# A minibinder against a DUF4942 domain-containing protein

The starting design is a 67-residue minibinder that lays its second helix across several strands of the target, a DUF4942 domain-containing protein from Enterobacteriaceae. All structures and outcomes here are computed, and none has been measured in an experiment.

Target sequence: MDNVISTFQHLHASKNETFVTGIIDVFRKLSWDYKTNNPCRLGKKIILEGVLSINVSRNRYASVRTNAQNWINDLARAFCLIDKKNVPDSRIAEGSQYRDFINLNSYTLNGVFTCEWFTIKSFWKGSAHVTFTRPDLVDKINEIVASRYPDALPSRV

Starting binder sequence: SRVIRILRQFAKEQGEIINDPEILADWFEDLYDRSLLDQGVDENDPEIQRQAREIKEAALKKVRERQ

Folding the sequences together gives this model.
């Protein structure tokens, strides 16, 4: 009996902590100042580095790196979960949609990718500027981060 | 030309040598937008938007004139 109860308590705590840690890990990579050991609150815009692979052989063109595609999928999944919506299949999720958008614009890098949760402007340096379009959900994310790090500093944006 | 020299110097300080004017202009847009974010400037402020547009257009014009 005690082993069964302990097992369920452990699974519940681990699952809950994994969800909070997953959200924090996504946003740690996106906007945290690693020098403070505390996360800043998420602002309206973040800058991602190393998003695009740039090929310069015959014609200059861009493609989305797999780790960046996965990060964008994870970011959109966090918003889906917070907004209590169904999480799409990874093959059609926002990171994959962004990859397809870049593939269609790979030689010009023109345009701004848009989904429900954010927009992405892409640069030949390989960086991407992500602007959040749901401030209500950003507020909820910041509340989750604040519950884990109650002394978190405000966003500088 | 002064804008172009400043942009090339900033790129060089970050370890980038950028000779292609179109790539340099794109790098400038990235850099300028980063600067606004780092300063906590409201990008939606009409005066900030006006200033940003004028600076970007002036830089892009000078970059393209050197092609």
């Amino acid at each position: 009996m005690d082993n069964v109860i302990s097992t369920f308590q452990h699974l519940h705590a681990s699952k809950n902590e994994t969800f909070v840690t997953g959200i924090i890990d996504v946003f740690r990579k996106l906007s945290w100042d690693y020098k403070t050991n505390n996360p800043c609150r998420l602002g309206k815009k973040i800058i991602l580095e190393g998003v695009l692979s740039i090929n310069v052989s015959r014609n200059r063109y861009a493609s989305v790196r797999t780790n960046a595609q996965n990060w964008i999928n994870d970011l959109a999944r966090a918003f889906c979960l917070i907004d209590k919506k169904n999480v799409p299949d990874s093959r059609i999720a926002e990171g994959s949609q962004y990859r397809d958008f870049i593939n269609l614009n790979s030689y010009t890098l023109n345009g701004v990718f848009t989904c429900e949760w954010f927009t992405i402007k892409s640069f030949w340096k390989g960086s991407a500027h992500v602007t959040f379009t749901r401030p209500d959900l950003v507020d909820k994310i910041n509340e989750i981060v604040a519950s884990r790090y109650p002394d978190a500093l405000p966003s500088r944006v | 030309s002064r804008v172009i020299r400043i942009l090339r110097q900033f790129a060089k300080e970050q370890g980038e040598i950028i000779n292609d004017p179109e790539i340099l202009a794109d790098w400038f847009e990235d850099l300028y937008d980063r600067s606004l974010l780092d300063q906590g400037v409201d990008e939606n402020d009409p005066e900030i938007q006006r200033q940003a547009r004028e600076i970007k257009e002036a830089a892009l014009k000078k970059v393209r004139e050197r092609q």

At one end of the interface, binder loop residue D20 forms a salt bridge with target R60, and binder I23 packs against target R60 and W124. Further along helix 2, D26 rests on the target's F123 and W124 and hydrogen-bonds to the W124 backbone. Binder E29 pairs with target K121 and touches F123, while binder D30 lies against F123 and hydrogen-bonds to target S127 and H129. Binder D33 also touches H129.

At the other end, binder R34 packs on target I47 and pairs with E49, although it sits near the like charge of target K125. Binder L37 contacts target I47 and V157, and binder loop residue E43 makes a salt bridge with target K45.

Each candidate carries mutations in the binder and is compared with the current lead, which at first is this starting design.

## I23D/D26E

The candidate I23D/D26E is a poorer predicted binder than the starting design. It cannot be placed on the target with confidence, so there are no new contacts to read. I23D puts a charge where a hydrocarbon side chain lay against target R60 and W124, and D26E lengthens the residue bonded to the W124 backbone. Either could be responsible.

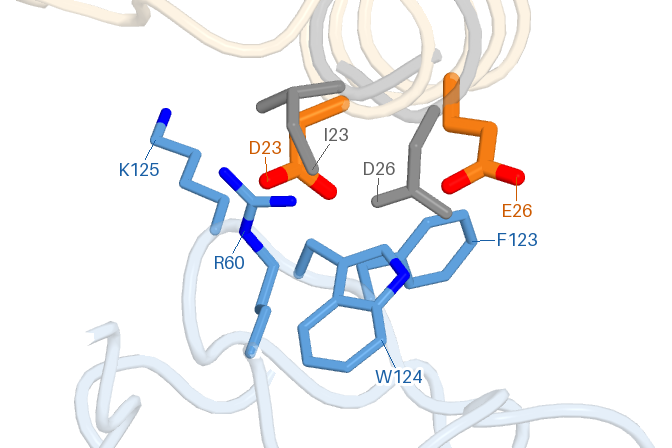
I23D/D26E is laid onto the earlier pose near target R60, F123 and W124, with old side chains gray, new ones orange and target residues blue. These views use one predicted model apiece and draw its polar contacts as dashes; the discussion ignores those that don't recur across predictions.

## D26P

D26P is far inferior by the score, and no reliable pose emerges. Proline has no polar side chain to offer the backbone of target W124. It also lacks an amide hydrogen and may distort helix 2 where it crosses target F123.

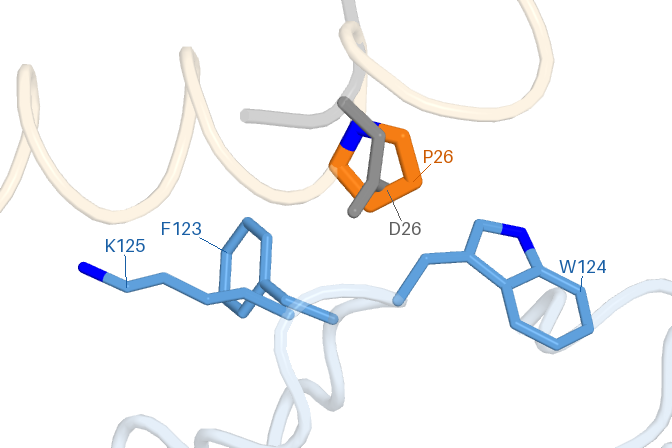
D26P is superimposed on the earlier pose beside target F123, W124 and K125.

## D30E

D30E gives a much better predicted binder and becomes the current lead. The glutamate keeps the aspartate's hydrogen bonds to target S127 and H129 and its contact with F123. With a shift in the pose, it now also packs against target K125 and H129. The extra methylene probably lets the side chain fill this part of the surface while still delivering its carboxylate to the same partners.

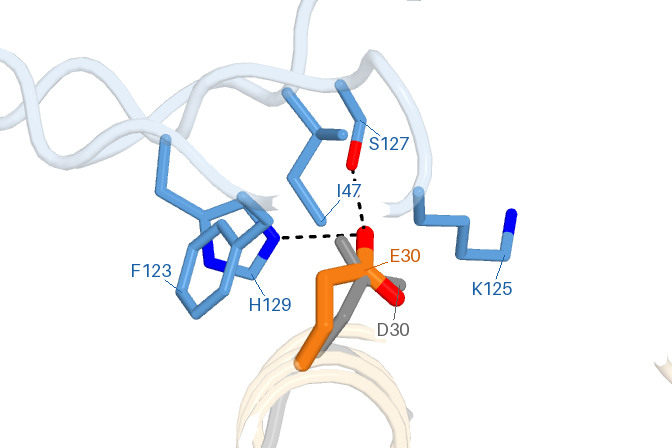
D30E is shown among target I47, F123, K125, S127 and H129.

## L31E

With L31E, the score is about level with that of the current lead. The leucine only grazes target K125, whereas the glutamate forms a salt bridge with it, and in the shifted pose binder E30 does too. Exposed ion pairs often gain little over interacting with water, which may be why these bring no advantage. The mutation is not kept.

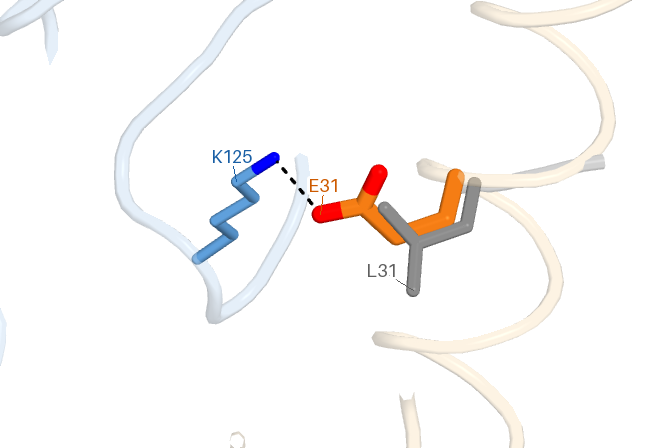
L31E is shown next to target K125.

## D33E

The D33E candidate is inferior by the score. In the current lead, D33 only brushes target K45, F123 and H129, while the longer glutamate reaches a salt bridge with target K121. The pose moves, bringing binder I23 against target V56 and binder E43 into packing contact with target K45. These apparent gains do not explain the decline.

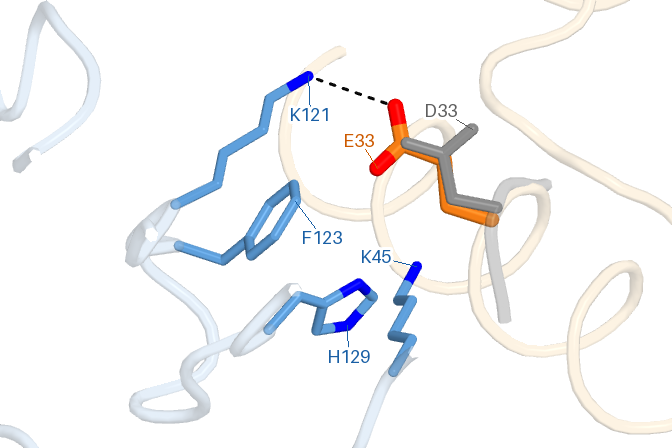
D33E is shown with target K45, K121, F123 and H129.

## E30A/E43A

Combining E30A with E43A makes a much poorer predicted binder, with no dependable placement on the target. Alanine at 30 cannot hydrogen-bond to target S127 and H129 and offers little surface to F123 and K125. Alanine at 43 cannot pair with target K45. Position 30 has more to lose, but this candidate does not separate the two effects.

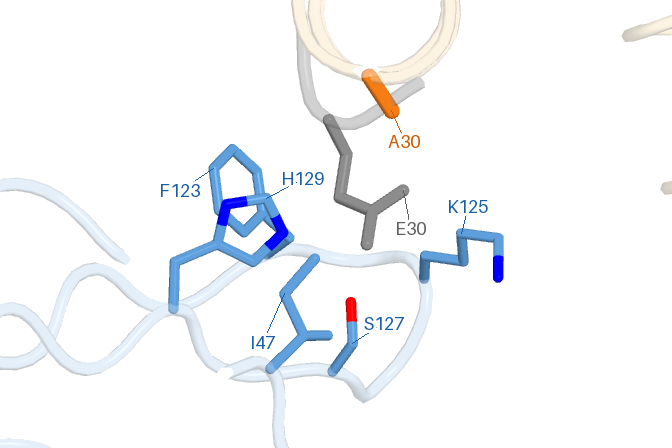
E30A is laid onto the earlier pose near target F123, K125, S127 and H129.

## D26E

On its own, D26E is a poorer predicted binder than the current lead. Like the aspartate, the glutamate packs on target F123 and W124 and hydrogen-bonds to the W124 backbone. However, the pose shifts and binder K56 comes close to target K121, setting two positive charges side by side. The longer side chain may need the helix to sit less comfortably to make the same bond.

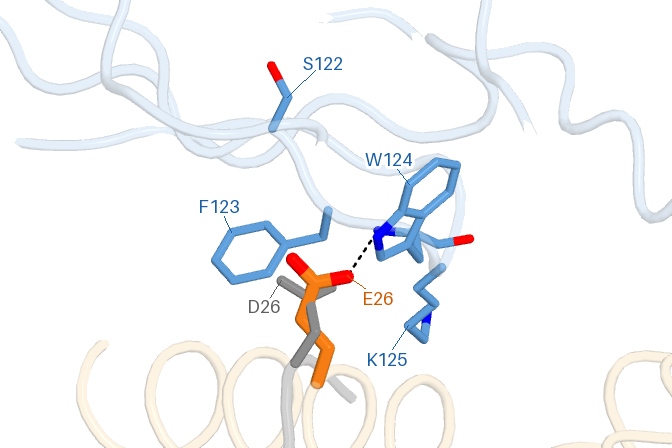
D26E is shown alongside target S122, F123, W124 and K125.

## E16L/E43R

E16L/E43R falls far below the current lead by the score, and its pose is uncertain. In the lead, E16 on helix 1 pairs with target R60, and E43 with target K45. Leucine cannot make the first salt bridge, and arginine turns the second into a potential repulsion. Both changes plausibly weaken the match to a basic surface, in unknown proportions.

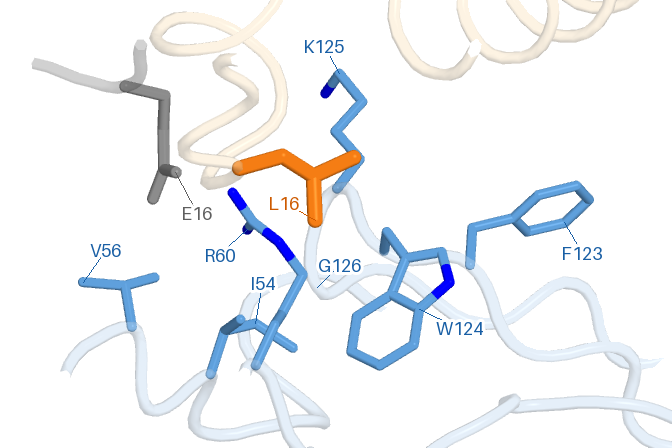
E16L is overlaid on the earlier pose with target residues including V56, R60 and W124.

## I23V

I23V leaves predicted binding essentially unchanged. The pose adjusts, and valine packs on target R60 and W124 just as isoleucine does. A branched hydrophobic side chain one carbon smaller seems sufficient here, but the current lead retains I23.

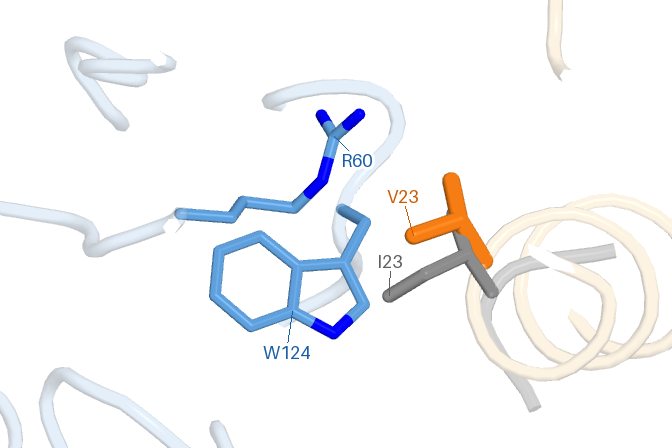
I23V is shown against target R60 and W124.

## E43S

The E43S candidate is neither superior nor inferior by the score. The salt bridge to target K45 disappears, the pose shifts, and the serine finds no lasting contact with the target. This loop's ion pair therefore appears to contribute little, which points toward E30A as the likelier problem in E30A/E43A.

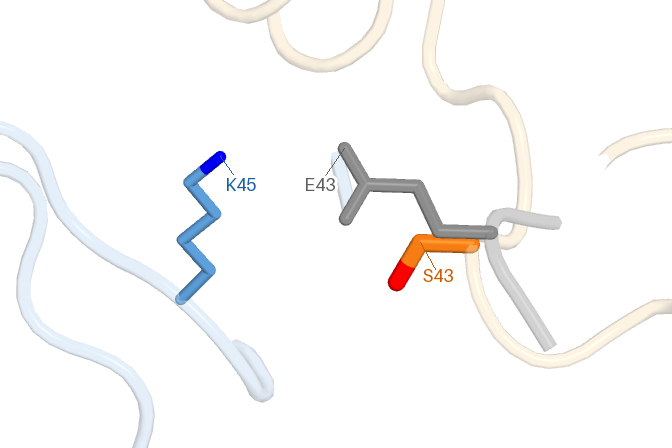
E43S is shown near target K45.

## D26N

D26N is about as good a predicted binder as the current lead. Asparagine, close to aspartate in size, preserves the packing on target F123 and W124 and the bond to the W124 backbone, so the negative charge seems dispensable. In the shifted pose, binder I23 touches target V56 and binder K56 approaches target K121. That lysine pairing also appears with D26E, so side-chain length is the more likely cause of the decline there.

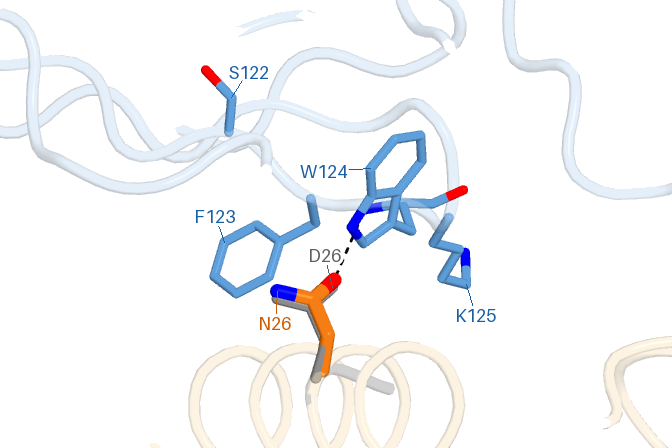
D26N is shown beside target S122, F123, W124 and K125.

## E43Q

E43Q makes no appreciable difference to the score. A hydrogen bond to target K45 replaces the salt bridge, and elsewhere binder E30 pairs with target K125. As with serine, a neutral polar residue is tolerated in this loop, and the current lead stays as it is.

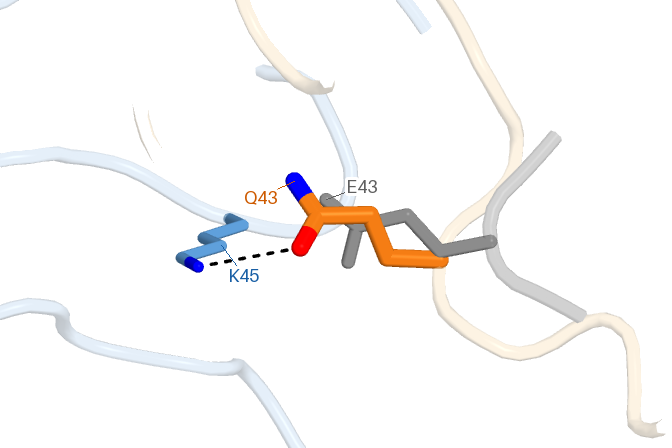
E43Q is shown with target K45.

## W27Y

Predicted binding for W27Y is on a par with the current lead. The tryptophan packs on target K125. In a shifted pose, tyrosine keeps that contact, adds packing on target W124 and hydrogen-bonds to its backbone. Either aromatic ring seems able to cover the lysine's aliphatic stem, and the extra contacts bring no clear benefit, so W27 remains.

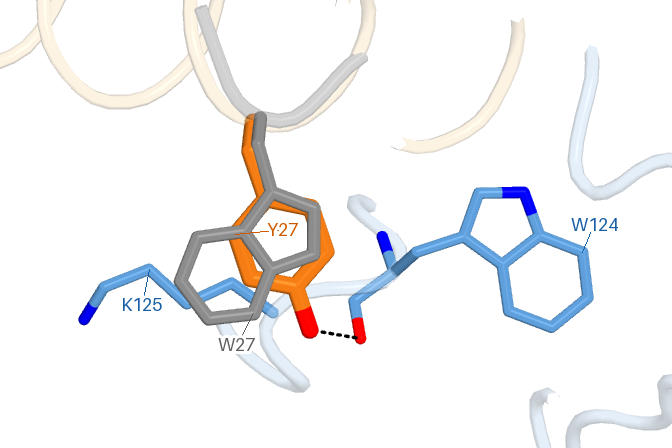
W27Y is shown against target W124 and K125.

## E30Q

E30Q is a far poorer predicted binder, and the complex no longer settles into a trustworthy pose. Glutamine has the reach of glutamate, but it is neutral and swaps an acceptor oxygen for a donor amide group. This suggests that the pocket formed by target K125, S127 and H129 wants the carboxylate itself, for its charge, its hydrogen-bonding pattern or both.

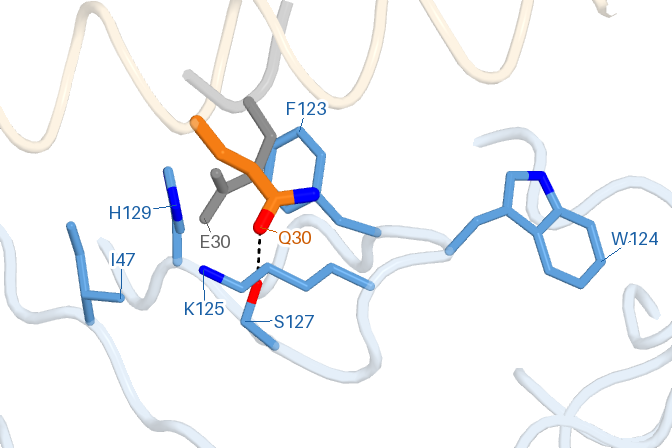
E30Q is shown among target residues including F123, K125, S127 and H129.

## R34F/E43M

By the score, R34F/E43M is greatly inferior, and its position on the target is unresolved. Phenylalanine might still cover target I47 and would remove the like charge near K125, but it cannot replace the arginine's salt bridge to target E49. Methionine gives up the pairing with target K45. Since that pairing is expendable, R34F is the stronger suspect, though a cost from the hydrophobic methionine cannot be excluded.

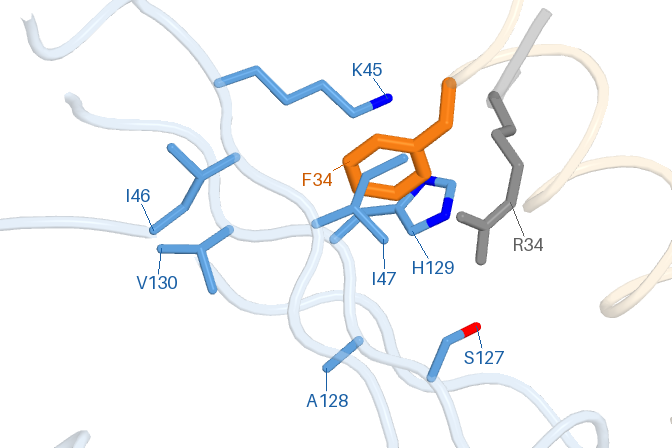
R34F is laid onto the earlier pose near target residues including K45, I47 and H129.

## W27Y/E30D

The candidate W27Y/E30D is a poorer predicted binder than the current lead. The pose shifts, with the tyrosine packing on target W124 and K125. Aspartate at 30 still touches target F123 and bonds to S127 and H129, but loses the packing on K125 and H129. W27Y alone is neutral, so the shorter acid probably accounts for the drop, in keeping with the gain from D30E.

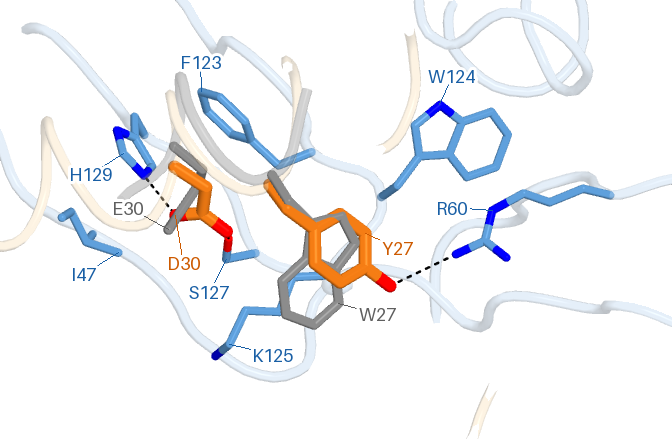
W27Y/E30D is shown with target residues including F123, W124, K125, S127 and H129.

## D26M

D26M proves far inferior by the score and yields no convincing pose. The neighboring aromatics, target F123 and W124, might seem to invite a hydrophobic residue. Methionine, however, is long and a poor hydrogen-bonding partner, so it probably crowds the site while leaving the W124 backbone unsatisfied.

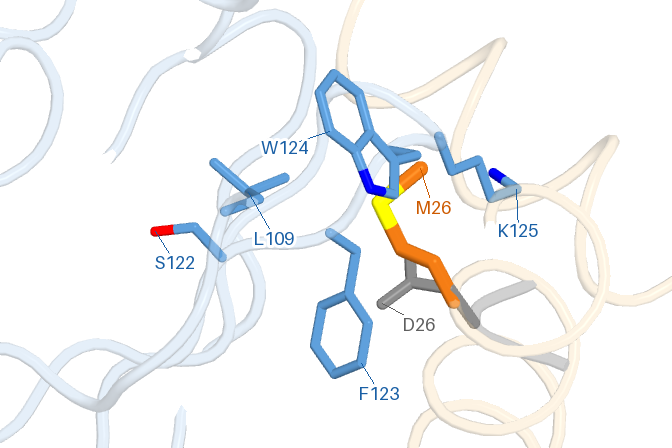
D26M is superimposed on the earlier pose near target S122, F123, W124 and K125.

## D26S/E29D

D26S/E29D is a much better predicted binder and takes over as the current lead, with D30E retained. Serine keeps the backbone hydrogen bond and the packing at target W124 but no longer rests on F123. Aspartate at 29 loses the salt bridge to target K121 and only skims F123.

The gains appear elsewhere as the pose shifts: binder D20 and E22 pack against target R60, and binder E30 forms a salt bridge with target K125. Two shorter side chains may let helix 2 seat itself better. Neither mutation is tested alone, so the credit belongs to the pair.

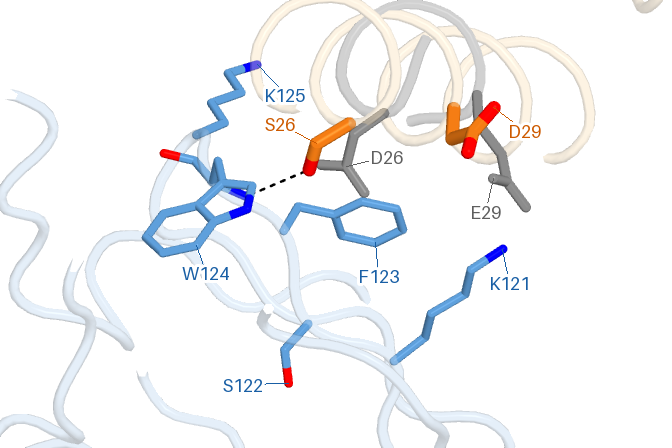
D26S/E29D is shown with target K121, S122, F123, W124 and K125.

## D38N/E43I

Against the current lead, D38N/E43I is far inferior by the score. Binder D38 pairs with target R156, whereas the asparagine makes only a glancing contact with V157. The isoleucine loses the bridge to target K45 and makes no stable contact of its own, and the salt bridge between binder E30 and target K125 also disappears. The earlier tolerance at 43 casts suspicion on D38N, but isoleucine in that loop may carry its own penalty.

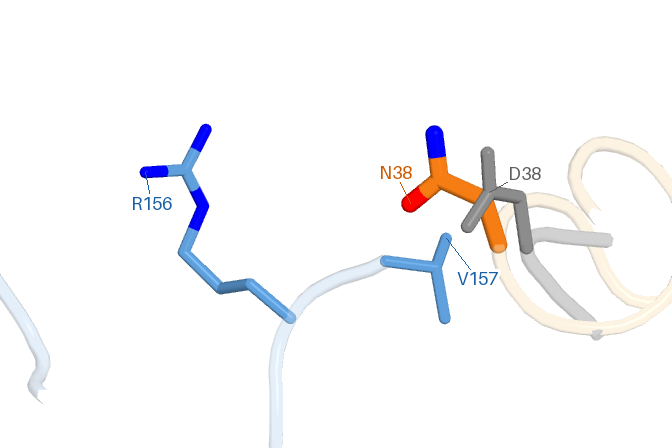
D38N is shown beside target R156 and V157.

## What this target wants from a binder

The best design is D26S/E29D/D30E. It is a far better predicted binder than the starting design, and its interface is modelled with confidence.

Final binder sequence: SRVIRILRQFAKEQGEIINDPEILASWFDELYDRSLLDQGVDENDPEIQRQAREIKEAALKKVRERQ

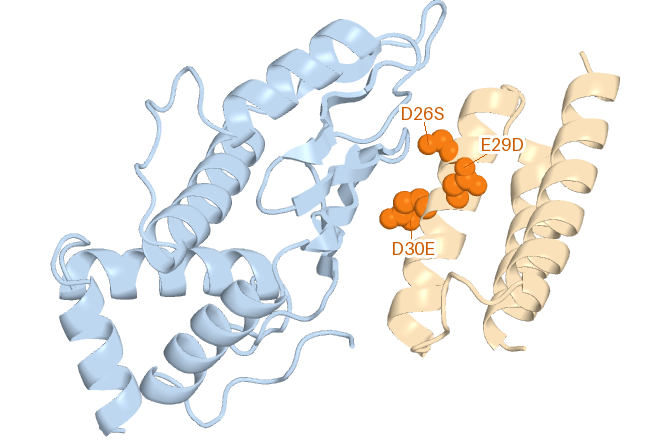
The whole final complex is shown with the target pale blue, the binder pale orange and the side chains that differ from the start as orange spheres.

Above all, the predictions favor glutamate at binder position 30, where it packs on target F123, K125 and H129, pairs with K125 and hydrogen-bonds to S127 and H129. Both length and charge seem to count, since aspartate does worse and glutamine far worse.

At binder position 26, they favor a short polar side chain that can bond to the backbone of target W124. Aspartate and asparagine are comparable, and serine together with aspartate at 29 does best. Glutamate, methionine and proline are to be avoided. Nearby, isoleucine or valine suits binder position 23, and tryptophan or tyrosine suits 27.

Around this center, binder acids meet the target's basic residues: D20 and E22 pair with R60, D33 with K121, and D38 with R156. Binder R34 pairs with target E49 and shares I47 with binder L37. R34 and D38 look worth keeping, although each is replaced only alongside a second mutation. Binder position 43 accepts serine or glutamine, while hydrophobic or basic residues there appear only in much poorer double mutants.

An added salt bridge is no guarantee of improvement, as L31E changes little and D33E does worse. The predictions instead favor side chains whose length lets helix 2 fit along the target from F123 to H129.